Q: What is the target?

A: MntR, a bacterial transcriptional regulator that senses manganese. The binder is an 81-residue minibinder with three helices.

Q: These are the starting sequences.

Target: MFTSAKLMKNTKEKEHYIKLIFKHREKNQRVTVSSLSENLGVSKSSVTNMLKKLVHMGLVDTAPYQPIALTDKGVVVAQEIVAKHRLIELFLVEVMGFTNEQVHPIAEEIEHIDSPEFFRRVREMLKQDQLDPHGSTIPEIKF

Binder: SSFSAEFLAQMNEYAREVVRRSSPDMDEIEDWFWTFLIHVGYGDDDDDDDDDDDDEIDARMDAAEAEYIEIVRALLAERSQ

Structure prediction before any mutation:
Amino acid sequence: MFTSAKLMKNTKEKEHYIKLIFKHREKNQRVTVSSLSENLGVSKSSVTNMLKKLVHMGLVDTAPYQPIALTDKGVVVAQEIVAKHRLIELFLVEVMGFTNEQVHPIAEEIEHIDSPEFFRRVREMLKQDQLDPHGSTIPEIKF
Amino acid sequence: SSFSAEFLAQMNEYAREVVRRSSPDMDEIEDWFWTFLIHVGYGDDDDDDDDDDDDEIDARMDAAEAEYIEIVRALLAERSQ
Repeated sequence: MFTSAKLMKNTKEKEHYIKLIFKHREKNQRVTVSSLSENLGVSKSSVTNMLKKLVHMGLVDTAPYQPIALTDKGVVVAQEIVAKHRLIELFLVEVMGFTNEQVHPIAEEIEHIDSPEFFRRVREMLKQDQLDPHGSTIPEIKF
Repeated sequence: SSFSAEFLAQMNEYAREVVRRSSPDMDEIEDWFWTFLIHVGYGDDDDDDDDDDDDEIDARMDAAEAEYIEIVRALLAERSQ
């Protein structure tokens, strides 16, 4: 039985791999065990073990002689993480008064929280803080 | 060796196909081994979250890679004859 903190760590690590694979895909860069190992600073066996978990979850495809790829479900998960990242950055700047330079590492920690209700409330607080018609509109974000 | 006869047969067949498909780019040949391990599910019976077991699985995967590289080298030497 996993503790709450251990479940958060496992989710964060899995989502970090998914984001990295997604970023390579967006740049038309080949994804290999070696490239992930180098980018993450972990052993190839560690990368392989995580990728097996992601394949089991239906988020990653592997095939012999082919680069590693996200499934359609994996792309949706990656897009959700990116959307959560952007939502949190907006909240930190607009509601909490952080600078643009401060927000990225904070958003990296928060985006992996497994609570749709939390992000829904963040979105609602952003709407309530929205300025008159001359201000920014809140991005449409789906979860 | 600690590898099953079935795994060694799979690895041998994979190595033969790798050599047939490619001009020797050893980096690519080595990377395909790691996707082979994912594809065949090597080490799936060790998927609990006990961190002590992860080091043993890592060592077994590295040993499997070394075996694979020796098979590839032997196949390349046969091609040269």

Where is the site?

A: It spans the target's helical residues V33, S34 and much of K44 to M57, with loop residues R30, T32, T62 to Y65 and I68 alongside and several lysines nearby. Every structure and effect here comes from a computational model, not a measurement. Each design is compared with the incumbent, the best so far, and only improvements carry forward.

Q: Is predicted binding worse or better with W to V at position 34 and L to H at position 37?

A: Far worse. In the binder's second helix, W34 lies against target V33 and K44, while L37 grazes target T48. Afterward the model cannot place the binder reliably. Losing the broad indole surface is a plausible cause, but the substitutions are not separated. The starting design stays.

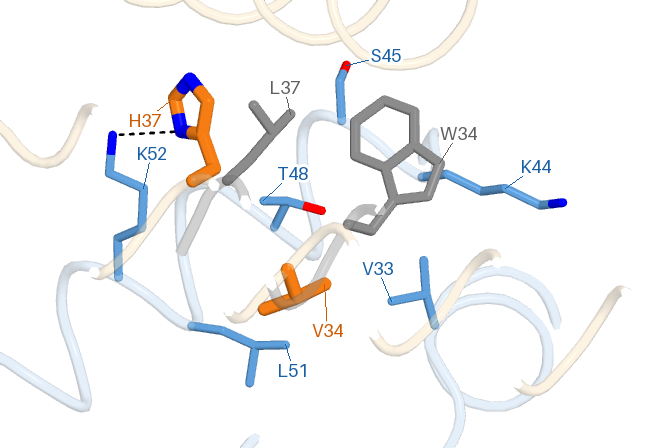
W to V at position 34 and L to H at position 37 near target V33, K44 and T48, with old side chains gray, new ones orange and target residues blue. Here and below, any dashes link polar atoms that lie close in one sampled model; the text follows the consensus of the predictions, so the two can differ.

Q: Which direction does modelled binding move with D to E at position 31?

A: Upward. Binder D31, in the second helix, touches target T32 and hydrogen-bonds to S34. Glutamate keeps both contacts, adds packing on target V33, and hydrogen-bonds to the backbone of V33 and S34. Its extra methylene apparently brings the carboxylate within reach of those backbone groups. This becomes the incumbent.

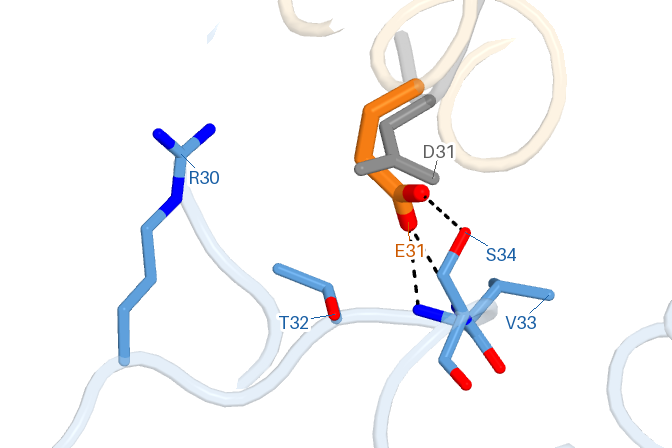
D to E at position 31, beside target T32, V33 and S34.

Q: How does predicted binding shift, if at all, with W to Q at position 32 and E to R at position 65?

A: It shifts upward. Binder W32 rests on target Y65, whereas glutamine only brushes it and target R30. Binder position 65, in the third helix, has no lasting contact either way. The contacts do not explain the gain, and both substitutions carry forward.

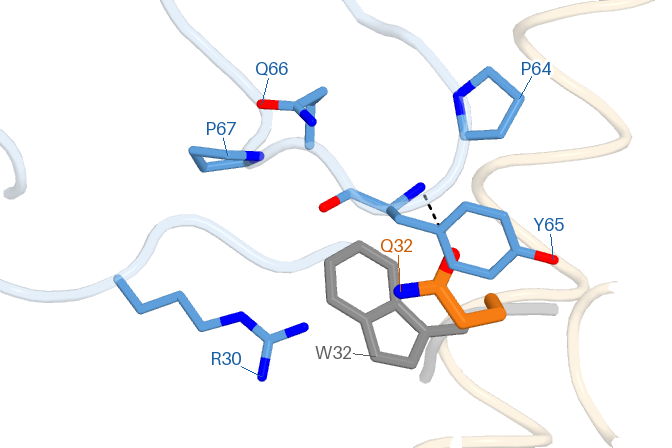
W to Q at position 32, near target R30, P64 and Y65.

Q: What would you expect from E to Q at position 31?

A: Expect much weaker binding. Glutamine still touches target T32 but loses the packing on V33 and the hydrogen bonds to V33 and S34. It matches glutamate in length, so the charged carboxylate, a stronger hydrogen-bond acceptor, seems to matter. E31 stays.

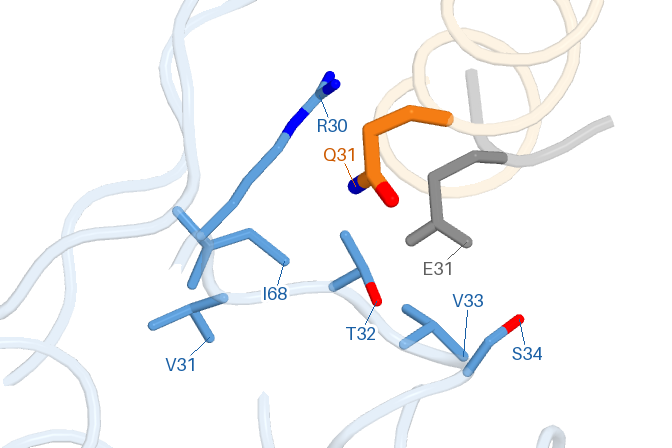
E to Q at position 31, beside target T32, V33 and S34.

Q: Is the predicted effect of E to N at position 31 enhancing, neutral or detrimental?

A: Detrimental. Asparagine hydrogen-bonds to target S34 but gives up the backbone bonds and the packing on T32 and V33. Binder M61 also leaves target T48. With aspartate and glutamine also behind glutamate, this spot appears to need both reach and charge.

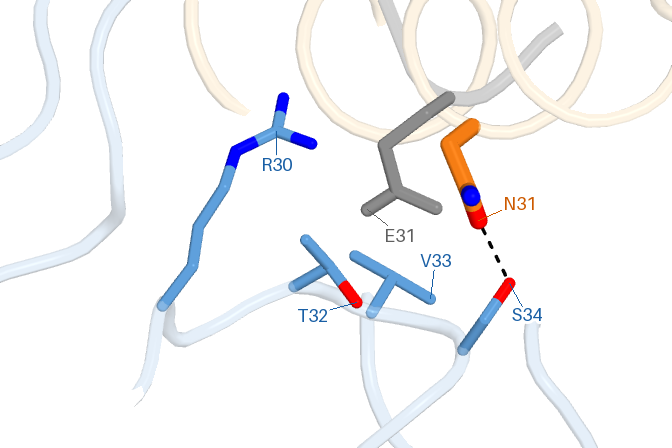
E to N at position 31, beside target T32, V33 and S34.

Q: What is the expected affinity change for D to Q at position 44 with M to T at position 61?

A: A decrease. The binder's loop residue D44 forms a salt bridge with target K52 and a hydrogen bond with H56; neutral glutamine merely leans on K52. In the third helix, M61 spans target S45 and T48, while the shorter threonine reaches only S45. Binder D58 also slips off S45. Either substitution could be responsible, and neither is kept.

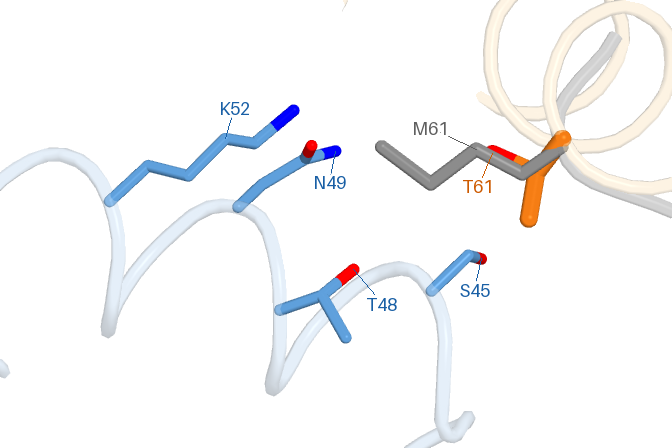
M to T at position 61, near target S45, T48 and N49.

Q: Is modelled binding worse or better with I to P at position 38 and M to H at position 61?

A: Worse. Binder I38 nestles against target T48, L51, K52 and T62. Proline loses T62 and, lacking a backbone NH, may strain the second helix. Histidine at 61 hydrogen-bonds to target S45 but leaves T48. Binder W34 and H39 gain hydrogen bonds, though H39 loses target P64. The incumbent stands.

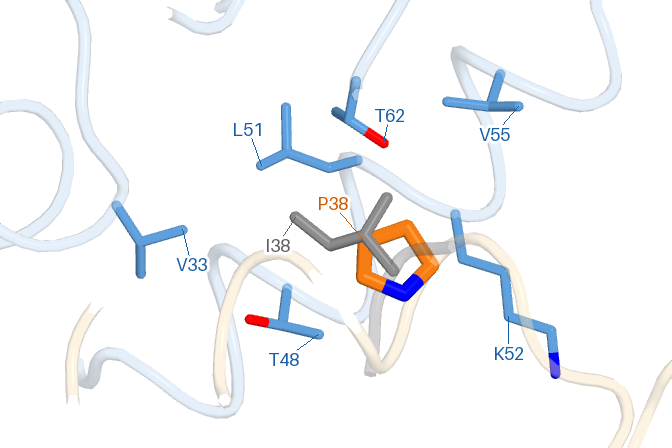
I to P at position 38, among target T48, L51, K52 and T62.

Q: Which way does predicted binding move with E to S at position 17 and G to L at position 41?

A: Downward. In the binder's first helix, serine replaces packing on target Y65 with a hydrogen bond to it. Loop position 41 only skims target K52, as glycine or leucine. However, binder Y42 loses its backbone hydrogen bond to K52 and D44 loses its salt bridge, which may account for the drop. The pair is set aside.

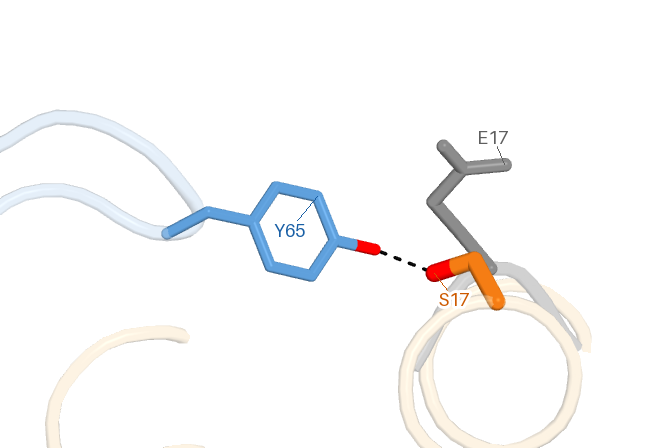
E to S at position 17, beside target Y65.

Q: How does computed binding shift with E to M at position 28?

A: It shifts downward. Binder E28, in the second helix, forms a salt bridge with target R30. Uncharged methionine finds no stable partner, so the lost charge pair is the likely cost. E28 stays.

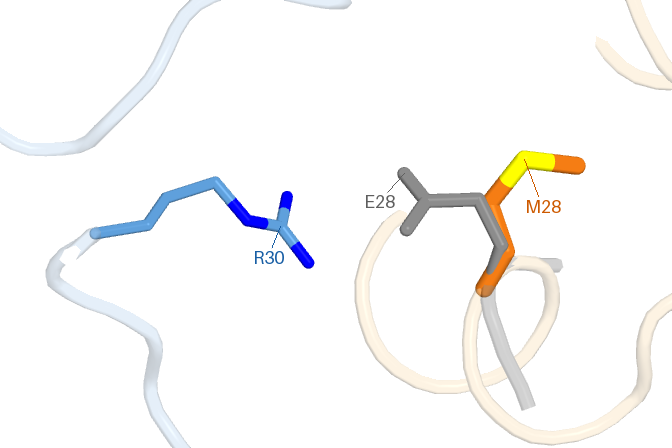
E to M at position 28, near target R30.

Q: What would you expect from G to L at position 41, Y to G at position 42 and D to N at position 58?

A: Expect stronger binding, probably. Binder L41 now packs against target K52, while G42 gives up tyrosine's backbone bond to it. In the third helix, N58 keeps its contact with target S45 and adds a hydrogen bond to S46. Binder H39 gains contacts with target T62 and A63, although D44 loses its salt bridge. Glycine may let the loop accommodate leucine, but no substitution can be credited alone. All three join the incumbent.

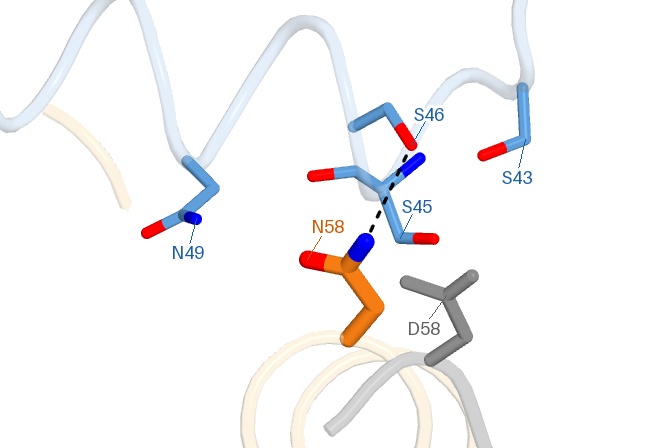
D to N at position 58, near target S45, S46 and N49.

Q: How would you classify the predicted effect of E to S at position 17 with T to I at position 35?

A: Enhancing. Binder S17 retains only a glancing contact with target Y65. In the second helix, T35 touches target T62, whereas isoleucine settles against A63, P64 and I68, a nonpolar patch that should suit it. Binder Q32 gains a hydrogen bond to the target's Y65 backbone, and I38 trades target T48 for V55. The contacts suggest isoleucine helps, though it is not tested alone. Both carry forward.

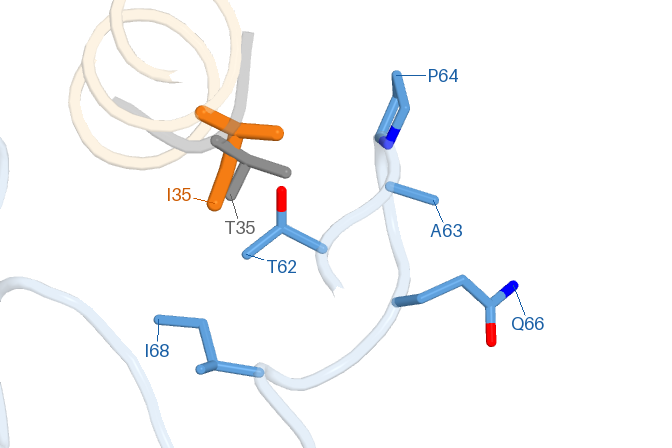
T to I at position 35, beside target A63, P64 and I68.

Q: What is the expected affinity change for V to A at position 19, D to G at position 45 and D to F at position 47?

A: A decrease. None of these binder positions holds the target beforehand, and afterward only F47 does, through a backbone hydrogen bond to target K52. Binder D52 loses its salt bridge with target K6, and N58 its hydrogen bond to target N49. Removing loop acids near a lysine-rich surface may contribute. None is kept.

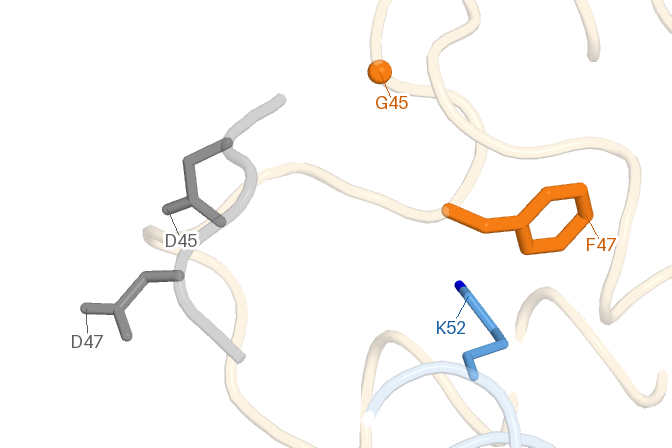
D to F at position 47 and D to G at position 45 near target K52, with the old binder laid onto the new pose.

Q: Is predicted binding worse or better with D to F at position 47, D to E at position 48 and I to L at position 71?

A: Neither; it is about the same. Binder F47 again bonds through its backbone to target K52. E48 drops aspartate's faint contacts with target K14, K53, H56 and M57, and position 71, in the third helix, stays clear of the target. F47 thus seems tolerable in this company, but the incumbent remains.

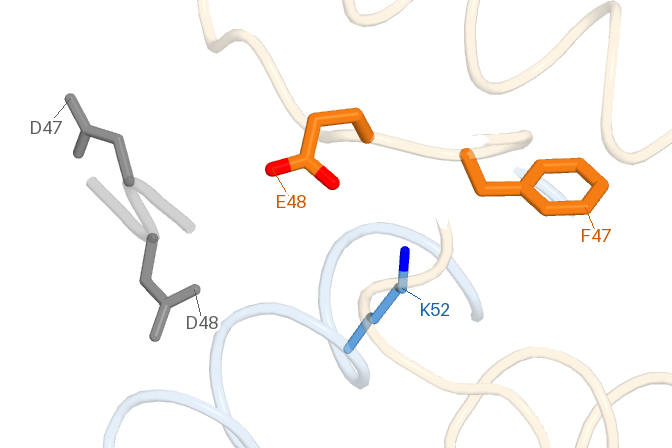
D to E at position 48 and D to F at position 47 near target K52, with the old binder laid onto the new pose.

Q: Which direction does modelled binding move with Q to H at position 32?

A: Downward. Binder Q32 lies against target P64 and Y65 and hydrogen-bonds to the Y65 backbone. Histidine keeps only the packing on Y65. Binder I35 also loses target A63 and P64, though the first helix gains contacts with Y65. A flexible amide seems to fit this loop better than a ring, consistent with the earlier replacement of tryptophan. Q32 stays.

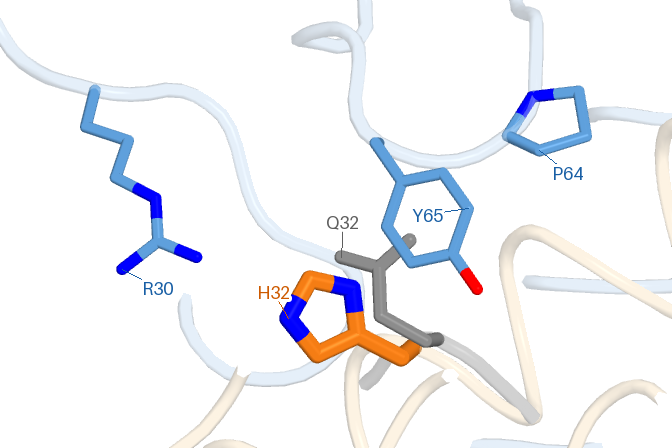
Q to H at position 32, near target R30, P64 and Y65.

Q: How does predicted binding shift with E to K at position 31 and D to M at position 54?

A: Sharply downward. Lysine loses glutamate's whole hold on target T32, V33 and S34. In the third helix, methionine exchanges a hydrogen bond to target N49 and a salt bridge with K53 for packing on S46. Salt bridges to target K44 and K6 also disappear. The charge reversal fits the other results at position 31, but M54 may share the blame. Both are dropped.

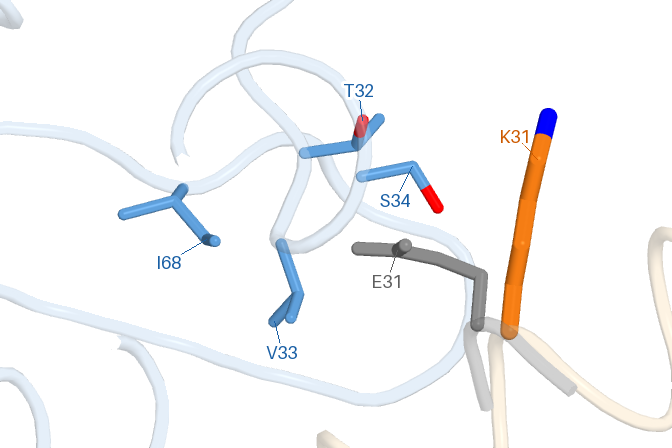
E to K at position 31, near target T32, V33 and S34.

Q: What would you expect from Y to N at position 14 and V to A at position 18?

A: Expect roughly unchanged binding. These residues in the binder's first helix only graze target P64 and Y65. N14 loses contact, while the A18 backbone and S17 hydrogen-bond to Y65. Some contacts elsewhere lapse, including binder E31's bond to the target's S34 side chain. Gains and losses may cancel, and the incumbent stays.

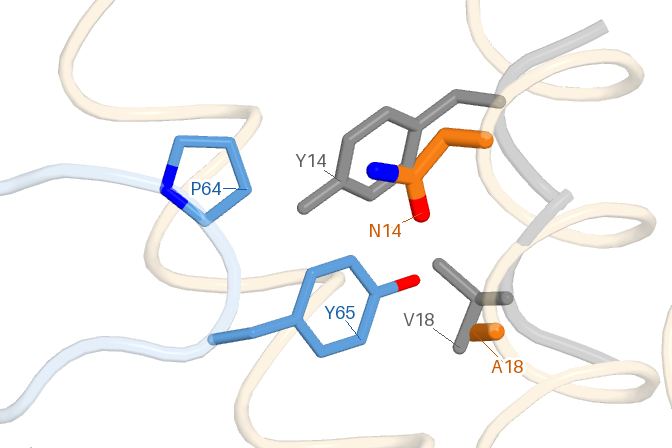
V to A at position 18 and Y to N at position 14, near target P64 and Y65.

Q: Is the computed effect of R to L at position 79 enhancing, neutral or detrimental?

A: Neutral. This position, near the end of the binder's third helix, has no persistent target contact with either side chain. R79 stays.

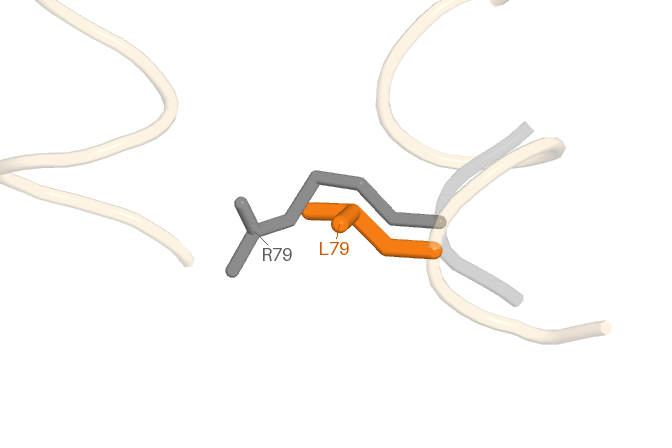
R to L at position 79, with no target residue close enough to draw.

Q: Which design is best overall?

A: The one with S17, E31, Q32, I35, L41, G42, N58 and R65. Its predicted binding is far better than the start's, and its interface is modelled with confidence.

Its sequence: SSFSAEFLAQMNEYARSVVRRSSPDMDEIEEQFWIFLIHVLGGDDDDDDDDDDDDEINARMDAARAEYIEIVRALLAERSQ

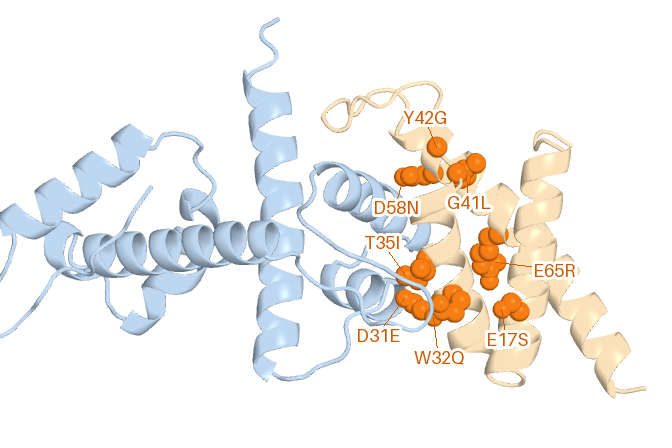
The whole final complex, target pale blue and binder pale orange, with side chains that differ from the start as orange spheres.

Q: What does this target want from a binder?

A: The predictions favor an interface centered on the binder's second helix. The clearest preferences are glutamate at 31, reaching the backbone of target V33 and S34; glutamate at 28, pairing with target R30; and glutamine at 32, against target P64 and Y65.

With support only from combined substitutions, they favor large nonpolar side chains: W34 across target V33, K44, S45 and T48, I35 on A63, P64 and I68, I38 on L51 and V55, and M61 on S45, T48 and N49.

Around these, binder H39 hydrogen-bonds to target T62, and N58 to S46 and N49. The binder's acids E30, D49, D51, D52 and D54 pair with target lysines.

The predictions argue against shortening or neutralizing E31, removing the charge at 28, or putting histidine at 32. Less certainly, they discourage lysine at 31, shrinking W34, proline at 38 and stripping acids from the loop.